Interviewer: Which surface of the target does this antibody Fv cover?

Designer: It covers a loop near the start of the Link domain of human brevican core protein, an adjacent helix and parts of neighbouring loops. The structures and outcomes we discuss are a model's predictions, plausible but not confirmed by measurement.

Interviewer: The target sequence is: VVFLYREGSARYAFSFSGAQEACARIGAHIATPEQLYAAYLGGYEQCDAGWLSDQTVRYPIQTPREACYGDMDGFPGVRNYGVVDPDDLYDVYCYA

The starting Fv is: VH: EVQLVESGGGLVKPGGSLRLSCAASGFTFTLFTPHWVRQTPEKRLEWVATIFSVEGRTYFPDSVKGRFTISRDNAKNSLYLQMNSLRAEDTAVYYCARDDTIQDDGEFVVEWVWGQGTTVTVSS VL: DIVMTQTPLSLSVTPGQPASISCKSSQRLLDPNGDNDLNWYLQKPGQSPQLLIYYASNRASGVPDRFSGSGSGTDFTLKISRVEAEDVGVYYCMQTLKLPWTFGGGTKVEIK

Modelled complex:
Amino acid sequence: VVFLYREGSARYAFSFSGAQEACARIGAHIATPEQLYAAYLGGYEQCDAGWLSDQTVRYPIQTPREACYGDMDGFPGVRNYGVVDPDDLYDVYCYA
Amino acid sequence: EVQLVESGGGLVKPGGSLRLSCAASGFTFTLFTPHWVRQTPEKRLEWVATIFSVEGRTYFPDSVKGRFTISRDNAKNSLYLQMNSLRAEDTAVYYCARDDTIQDDGEFVVEWVWGQGTTVTVSS
Amino acid sequence: DIVMTQTPLSLSVTPGQPASISCKSSQRLLDPNGDNDLNWYLQKPGQSPQLLIYYASNRASGVPDRFSGSGSGTDFTLKISRVEAEDVGVYYCMQTLKLPWTFGGGTKVEIK
């Protein structure tokens, strides 16, 4: 099961290494792009940019809306910011 | 059985310092983001400090930034608030709180668990 | 900073009667996922605050169904369908959309 994980009530609090540690601490693993895509195909929706295991930042959108257009404008899909600076801060997708 | 117990409050003169402690028990402290929140004599609530659980970044509102610091000791299950350059407006009951964000089926629950509080009085 | 305004400042309620508390924010509390980042807390006499409602309308675990939350955007309401003696205390709304996290000024509920 893929899920978004955050640092308490805050958003966008993890570096890439912090994101890997965050998933590990709760007994999960940072999700792969393939795992997130499978969750997206199963209907998973989350307008929240999160780290994946390949050091990309992505998020799955089923219902496009202005705040969540990302790189796909008005289309559904998994937004992909590409490989980003590992010191930038985002949330994380974990797999358990 | 989850408990947060604050201590270290007292009477202090303006310009003085105090260090508050929060002892945590009944849960895995290292997994949670703790906060300090204060309640003024007028019963207003104000968030005053946060330290993140994974990378330890700290955050403060402008009213205390530069005067307060927050730290944690995971081996002792303890949270600390160092308060310097205290002012009369810092008089309050100080609560330790645990942030518990629960994600299930894409839903986040922001459920803070609070201690009993410790009283700080800043007076001449 | 997001300013949270609660009304009324106090309520005196006959046991078994309904109560309603308003919380208004200076900015919309709608997050990118479509959730309103607004929680309600109750502080009973001599106790610390306890969560009642999260995301404007969801009851926290163990909270009786006589408590309900509603509203969106900037206008939020907490309702107690039938006030009981254990419901006495001060109610606070809190926003978690943006730092600094801010609280309403509180509403004292008492039995007359």
């Amino acid at each position: 099961v893929v899920f978004l994980y955050r640092e308490g009530s805050a958003r966008y609090a993890f570096s890439f290494s912090g994101a890997q540690e965050a998933c590990a601490r709760i007994g999960a693993h940072i999700a792969t792009p393939e795992q997130l895509y499978a969750a997206y195909l199963g209907g998973y929706e989350q307008c929240d940019a999160g780290w994946l295991s390949d050091q990309t930042v992505r998020y799955p959108i089923q219902t496009p809306r202005e705040a969540c257009y990302g790189d796909m404008d008005g289309f559904p899909g998994v937004r992909n910011y590409g490989v980003v600076d590992p010191d930038d801060l985002y949330d994380v997708y974990c797999y358990a | 059985e989850v408990q947060l117990v604050e201590s270290g409050g007292g009477l202090v003169k303006p310009g003085g310092s105090l260090r508050l402690s929060c002892a945590a028990s009944g849960f895995t402290f290292t997994l949670f983001t703790p906060h300090w929140v204060r309640q003024t004599p007028e019963k207003r609530l104000e968030w005053v400090a946060t330290i993140f659980s994974v990378e330890g970044r700290t955050y403060f509102p402008d009213s205390v930034k530069g005067r307060f610091t927050i730290s944690r000791d995971n081996a002792k299950n303890s949270l600390y608030l160092q308060m310097n350059s205290l002012r009369a407006e810092d008089t309050a009951v100080y609560y330790c709180a645990r942030d518990d964000t629960i994600q299930d089926d894409g839903e986040f629950v922001v459920e803070w668990v609070w201690g009993q509080g410790t009283t700080v009085t800043v007076s001449s | 900073d997001i300013v949270m305004t609660q009304t009324p400042l106090s309520l005196s309620v006959t046991p078994g009667q309904p109560a309603s508390i308003s919380c208004k924010s200076s900015q919309r509390l709608l997050d990118p996922n479509g959730d309103n980042d607004l929680n309600w807390y109750l502080q009973k006499p001599g106790q610390s605050p306890q969560l009642l409602i999260y995301y404007a309308s969801n009851r926290a675990s163990g909270v009786p169904d006589r408590f309900s939350g509603s509203g969106s955007g900037t206008d939020f309401t907490l309702k107690i369908s039938r006030v009981e003696a254990e419901d006495v205390g001060v109610y606070y709304c809190m926003q978690t959309l943006k730092l600094p996290w801010t609280f309403g000024g509180g509403t004292k509920v008492e039995i007359k």

How do we name the residues?

Designer: HC and LC mark the binder's heavy and light chains, and residues without a chain label are the target's. Numbering is sequential along each chain, with no antibody scheme. Each step is compared with the current lead, the best design so far.

Interviewer: What does HC Ser53→Ala + LC Asp31→Glu do?

Designer: Predicted binding is stronger, and this becomes the current lead. In CDR-H2, HC Ala53 gives up a side-chain hydrogen bond to Glu7 but keeps its backbone bonds to Glu7 and Arg25. In CDR-L1, the longer LC Glu31 forms salt bridges with Arg6 as well as Arg11, though it nears the like-charged Asp48. This step alone cannot divide the credit.

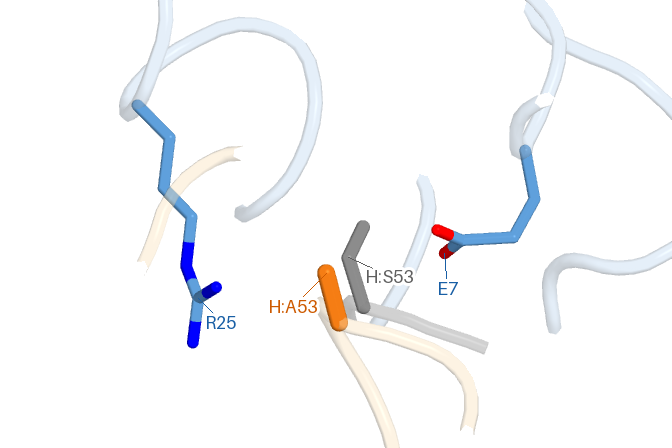
HC Ser53→Ala beside Glu7 and Arg25, with the old side chain gray, the new one orange and target residues blue. Only one of the repeated predictions is pictured each time, with dashes for its possible hydrogen bonds; some don't hold up in repeat predictions, and the text doesn't count them.

Interviewer: And HC Phe108→Tyr + HC Val110→Ser, in CDR-H3?

Designer: Predicted binding is about the same, so the lead stays. HC Tyr108 remains against Arg6 and hydrogen-bonds to the Gly8 backbone, while HC Ser110 gains bonds to Ser9. However, LC Glu31 loses its salt bridge to Arg11, which may offset those gains.

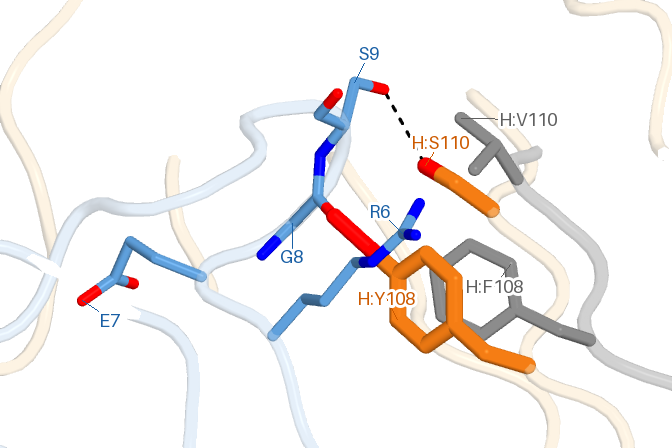
HC Phe108→Tyr + HC Val110→Ser, with target Arg6, Glu7, Gly8 and Ser9.

Interviewer: What about HC Thr101→Ser + LC Trp101→Tyr?

Designer: The calculation has no real preference, and neither is kept. HC Ser101 hydrogen-bonds to Ser9 instead of the Gly8 backbone. In CDR-L3, the smaller tyrosine only grazes Ser9 and Ala10, where tryptophan rests against them.

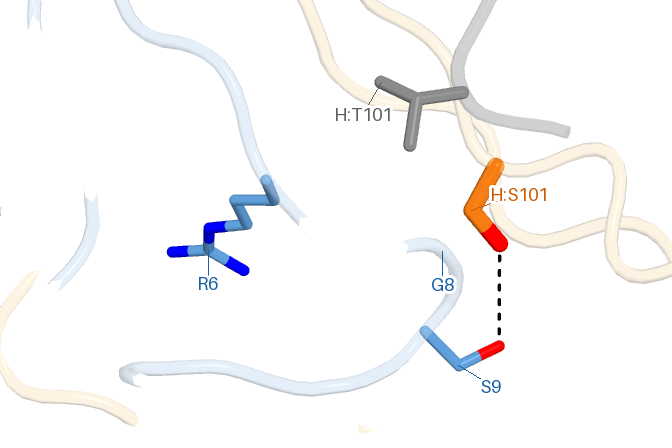
HC Thr101→Ser, with target Arg6, Gly8 and Ser9.

Interviewer: How does HC Thr28→Asn + HC Leu31→Ile fare in CDR-H1?

Designer: It is a slightly better predicted binder, and both changes carry forward. HC Ile31 keeps leucine's contact with Arg25 and adds Ile26, whereas HC position 28 has no lasting contact either way. Extra hydrophobic contact with the helix is a plausible cause, though it is not isolated.

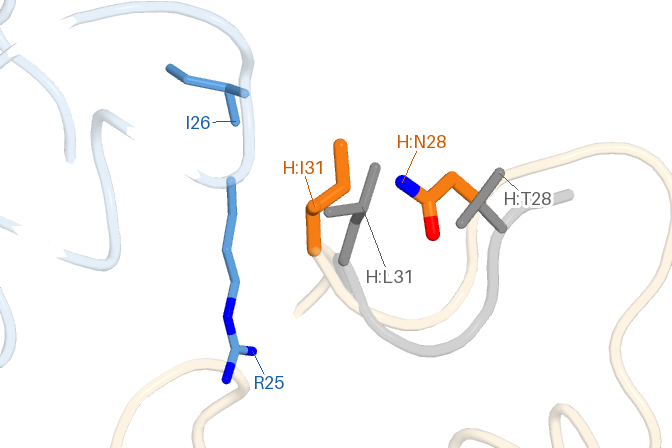
HC Thr28→Asn + HC Leu31→Ile, with target Arg25 and Ile26.

Interviewer: What comes of HC Phe52→Gln?

Designer: Predicted binding holds level, and phenylalanine stays. Its ring lies against Glu7, Ala10 and Ala13, while glutamine hydrogen-bonds to the Ala13 backbone, apparently an even trade.

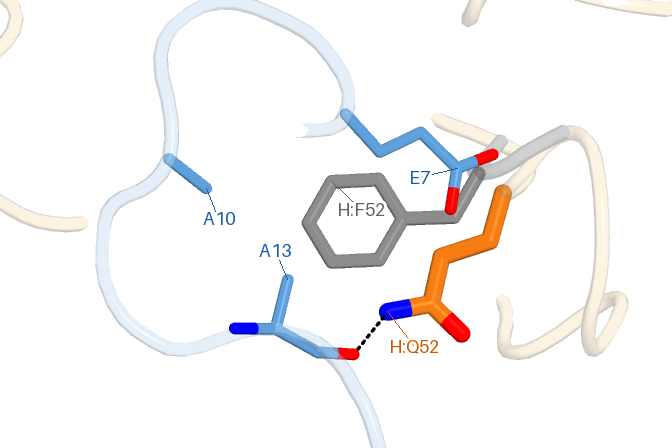
HC Phe52→Gln, with target Glu7, Ala10 and Ala13.

Interviewer: And LC Leu99→Phe, in CDR-L3?

Designer: The calculation slightly favors it, so it joins the current lead. Neither side chain touches the target consistently. Elsewhere HC Thr33 gains a hydrogen bond to the Gly8 backbone, but the contacts offer no direct explanation.

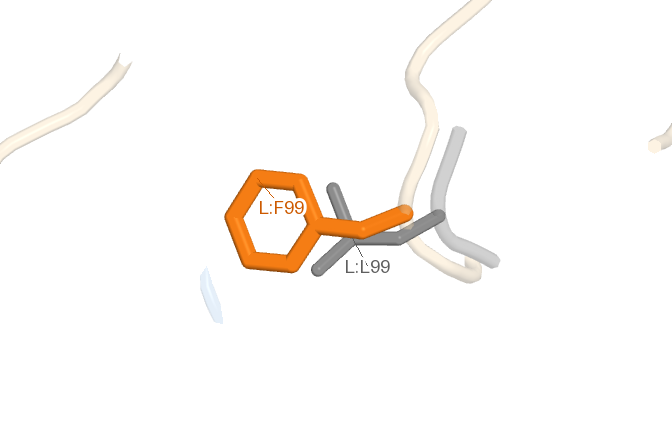
LC Leu99→Phe, with no target residue near enough to draw.

Interviewer: What happens with HC Ala53→Trp?

Designer: Predicted binding hardly moves, so alanine remains. Tryptophan spreads over Tyr5, Glu7, Ala22, Arg25 and Ile26, but the backbone bond to Arg25 goes, as does the bond from HC Thr33 to Gly8. There seems to be room for a large ring, without a net reward.

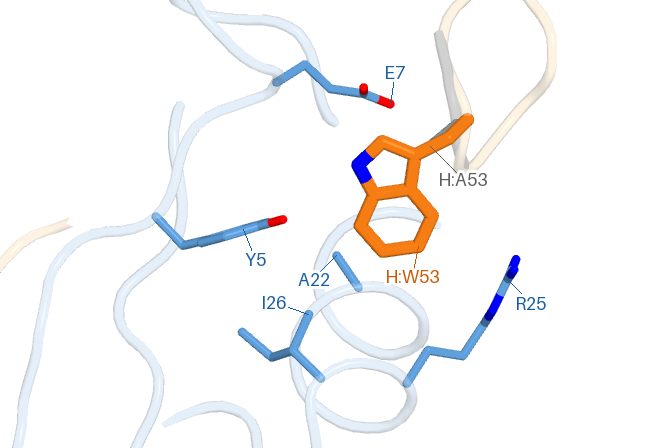
HC Ala53→Trp, with target Tyr5, Glu7, Ala22, Arg25 and Ile26.

Interviewer: How about LC Asn33→His?

Designer: It is an equivalent predicted binder and is not adopted. Histidine stays against Cys47 and replaces asparagine's hydrogen bond to Asp48 with one to Arg11, exchanging polar partners.

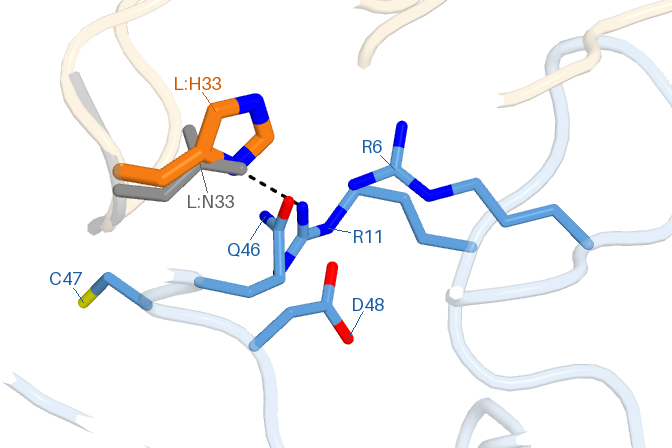
LC Asn33→His, with target Arg11, Cys47 and Asp48 among the residues shown.

Interviewer: What does HC Arg57→Leu do in CDR-H2?

Designer: It leaves predicted binding much as it is, and the lead stands. Arginine hydrogen-bonds to the Ala13 backbone and leans on Leu89; leucine merely brushes Leu89. New contacts from HC Val54 to Arg25 and HC Glu55 to Phe14 may compensate.

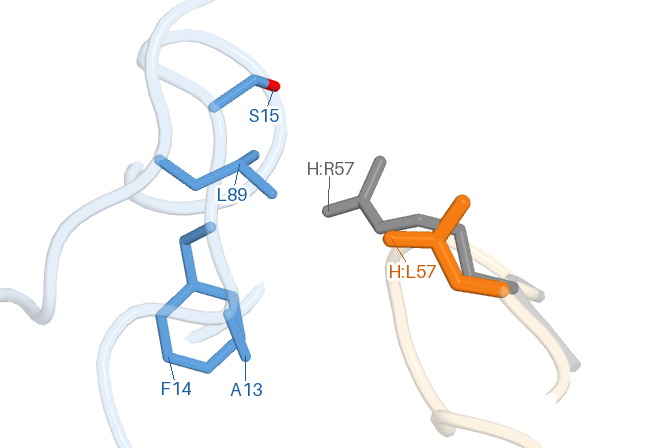
HC Arg57→Leu, with target Ala13, Phe14, Ser15 and Leu89.

Interviewer: And HC Phe108→Tyr + LC Trp101→Phe?

Designer: Predicted binding is weaker, so both are dropped. HC Tyr108 gains hydrogen bonds to Tyr44 and Gln46 but leaves Leu4, and HC Gln103 loses its bond to the Leu4 backbone. LC Phe101 covers Ser9 but no longer Ala10. Either change could be responsible.

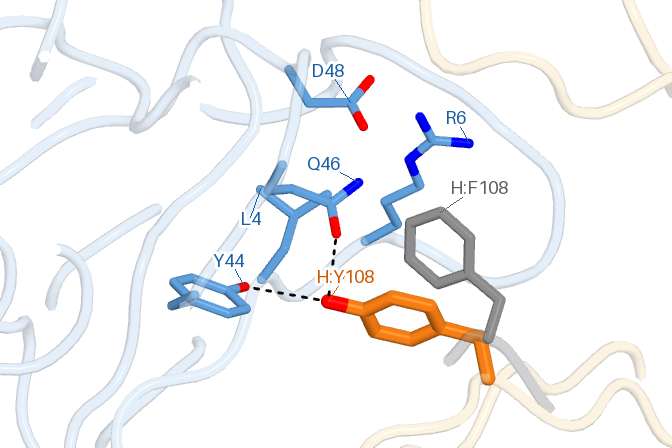
HC Phe108→Tyr, with target Leu4, Arg6, Tyr44, Gln46 and Asp48.

Interviewer: What about LC Glu31→Asp, restoring the starting residue?

Designer: The calculation rates them alike, and glutamate stays. Aspartate keeps the Arg11 salt bridge and loses that to Arg6, while its neighbours pick up Tyr12. This suggests that HC Ala53 matters more in the first step, although the background now differs.

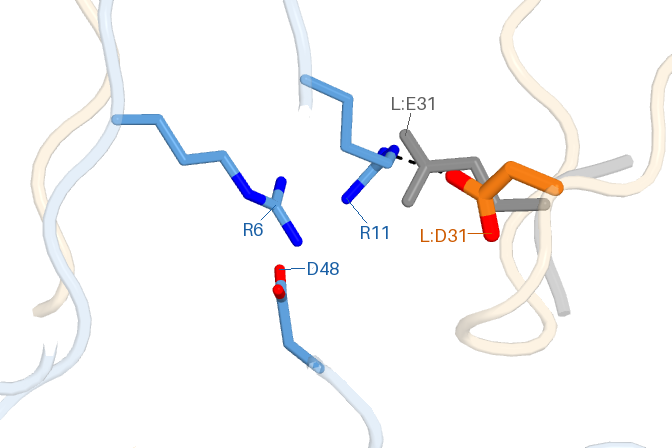
LC Glu31→Asp, with target Arg6, Arg11 and Asp48.

Interviewer: How does HC Arg57→Val fare?

Designer: It is a poorer predicted binder and is set aside. Valine holds neither Ala13 nor Leu89. Since leucine also lacks the Ala13 bond and is tolerated, valine's shorter reach or its branching near the backbone is a likelier cause than that loss alone.

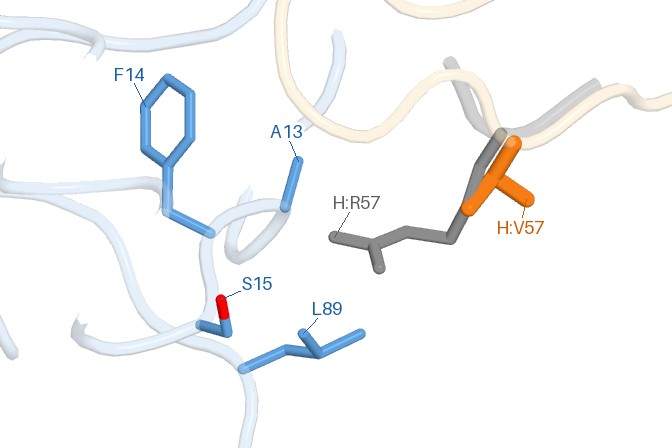
HC Arg57→Val, with target Ala13, Phe14, Ser15 and Leu89.

Interviewer: And HC Val54→Tyr?

Designer: Predicted binding is essentially unchanged, so valine stays, nestled against Phe14, Gly18, Glu21 and Ala22. Tyrosine keeps most of that, reaches Arg25 and hydrogen-bonds to Tyr5. Other loops lose contacts with Gly8, Ala10 and Gln46, perhaps cancelling the benefit.

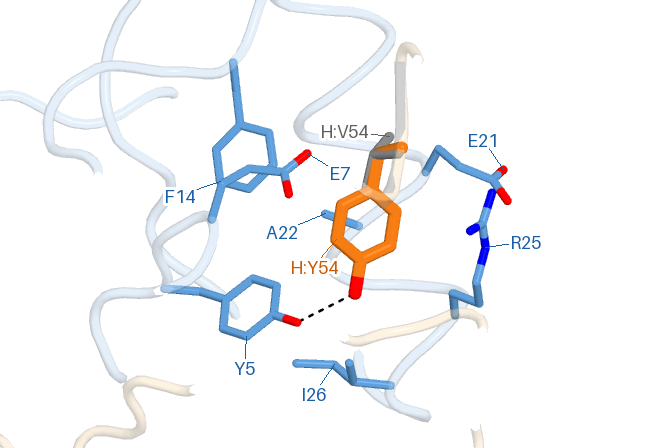
HC Val54→Tyr, with target residues including Tyr5, Phe14, Glu21, Ala22 and Arg25.

Interviewer: What comes of HC Ala53→Asn?

Designer: The calculation disfavors it, and the lead is unchanged. Asparagine keeps the backbone bonds and adds a side-chain bond to Arg25, but HC Thr33 loses its bond to Glu7, and CDR-H3 loses contacts with Gly8 and Ser9. Because tryptophan fits, size is an unlikely cause; the amide may disturb the surrounding polar network.

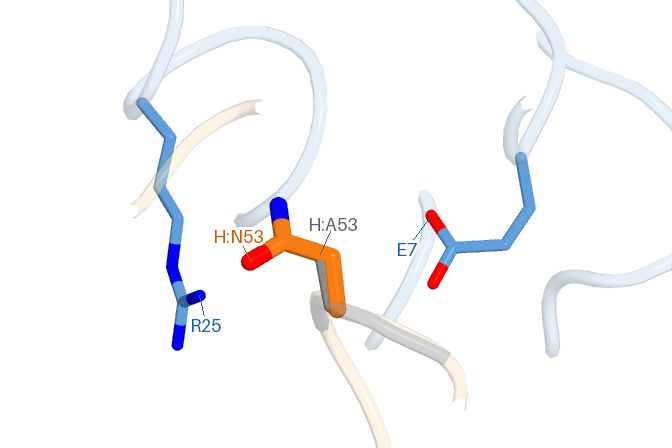
HC Ala53→Asn, with target Glu7 and Arg25.

Interviewer: What about HC Val54→Ala + HC Gln103→Tyr?

Designer: This pair gives weaker predicted binding and is not kept. HC Ala54 falls short of Glu21 and Ala22. HC Tyr103 lies against Phe3 and Tyr44 but lacks glutamine's hydrogen bonds to Tyr44, Gln46 and the Leu4 backbone. Both losses may contribute.

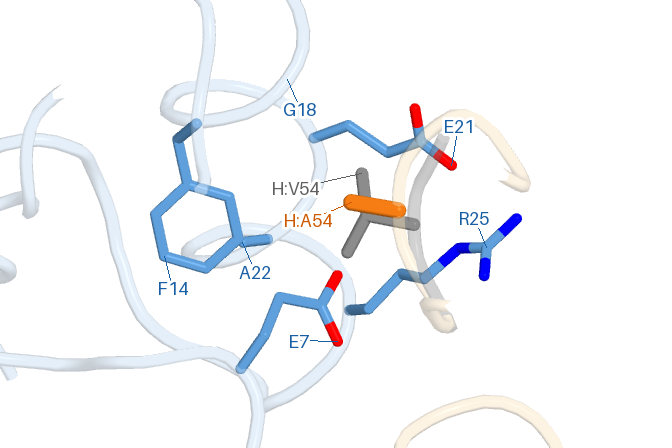
HC Val54→Ala, with target residues including Phe14, Gly18, Glu21 and Ala22.

Interviewer: And HC Ile31→Leu + HC Thr101→Ser?

Designer: That makes a poorer predicted binder, so the lead holds. HC Leu31 lets go of Ile26, and HC Ser101 leaves Gly8 to bond with Tyr5. Backbone bonds from HC Thr30 to Arg25 and HC Val54 to Glu7 also disappear. This fits a role for the Ile26 contact without proving it.

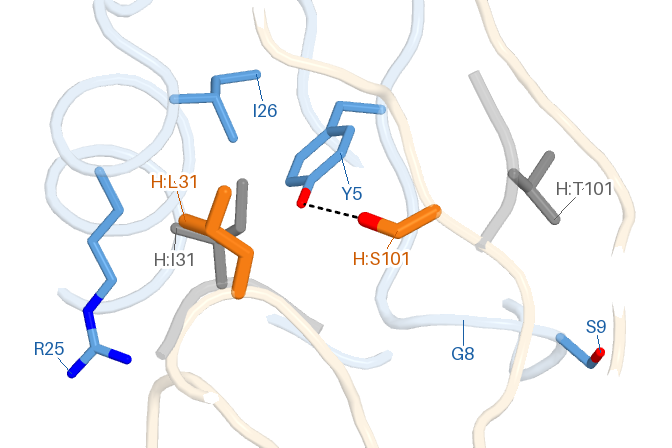
HC Ile31→Leu + HC Thr101→Ser, with target Tyr5, Gly8, Ser9, Arg25 and Ile26.

Interviewer: What does HC Ile31→Gln + HC Phe52→Asn do?

Designer: It is disfavored by the calculation and left behind. HC Gln31 bonds to the Arg25 backbone instead of resting on Arg25 and Ile26, and HC Asn52 scarcely reaches Glu7 and Ala13. Glutamine alone is tolerated at HC position 52, so the cost may lie in the shorter amide, the lost isoleucine or both.

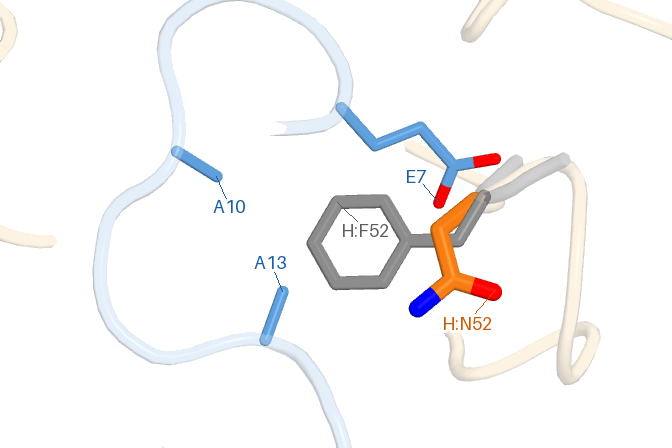
HC Phe52→Asn, with target Glu7, Ala10 and Ala13.

Interviewer: How about LC Asn33→Tyr + LC Tyr55→Gln?

Designer: Predicted binding is weaker, and neither is adopted. LC Tyr33 leaves Cys47 and reaches Ala49, Tyr59, Ala67 and Tyr81, while LC Gln55, in CDR-L2, loses tyrosine's hydrogen bond to Arg6. Across the interface, HC Thr30 and HC Ile31 lose Arg25, suggesting a shifted pose that the new contacts do not repay.

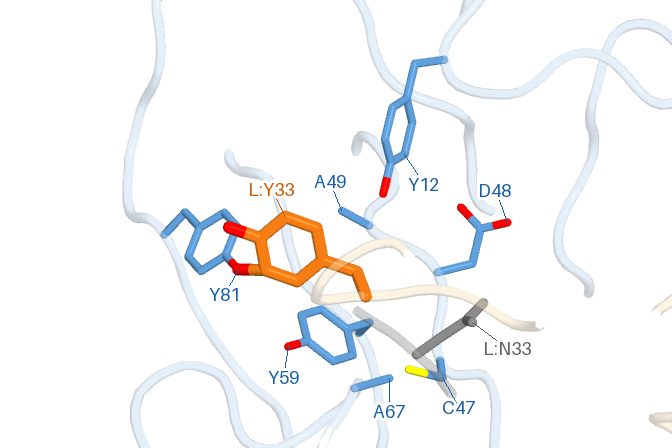
LC Asn33→Tyr, with the old binder overlaid on the new pose and target residues including Cys47, Asp48, Tyr59 and Tyr81.

Interviewer: Which variant ranks highest overall?

Designer: The one carrying HC Thr28→Asn + HC Leu31→Ile + HC Ser53→Ala + LC Asp31→Glu + LC Leu99→Phe. It is a far better predicted binder than the start, with a confidently modelled interface.

Its sequence is: VH: EVQLVESGGGLVKPGGSLRLSCAASGFNFTIFTPHWVRQTPEKRLEWVATIFAVEGRTYFPDSVKGRFTISRDNAKNSLYLQMNSLRAEDTAVYYCARDDTIQDDGEFVVEWVWGQGTTVTVSS VL: DIVMTQTPLSLSVTPGQPASISCKSSQRLLEPNGDNDLNWYLQKPGQSPQLLIYYASNRASGVPDRFSGSGSGTDFTLKISRVEAEDVGVYYCMQTLKFPWTFGGGTKVEIK

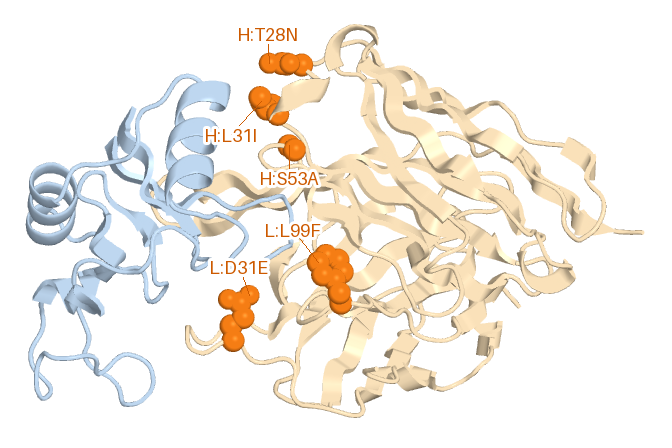
The whole final complex, with the target pale blue, the binder pale orange and side chains that differ from the start as orange spheres.

Interviewer: So what does this target want from a binder?

Designer: The predictions favor hydrogen bonds along the loop from Glu7 to Ser9, supplied by HC Thr33, HC Asp99, HC Thr101 and the CDR-H2 backbone, with the broad ring of LC Trp101 over Ser9 and Ala10. At the helix they favor nonpolar side chains: HC Ile31, HC Ala53 and HC Val54, with large aromatics tolerated but unrewarded at the latter two. Around these sit an acid of either length at LC position 31 for Arg11, phenylalanine or glutamine at HC position 52, and arginine or leucine at HC position 57. HC Gln103 and LC Tyr55 add hydrogen bonds, although their individual worth is not isolated.

The calculation disfavors asparagine at HC position 53, valine at HC position 57, and several paired changes that shrink nonpolar contact with the helix or loop. Added contacts alone do not ensure stronger predicted binding, so weigh each against what it displaces elsewhere.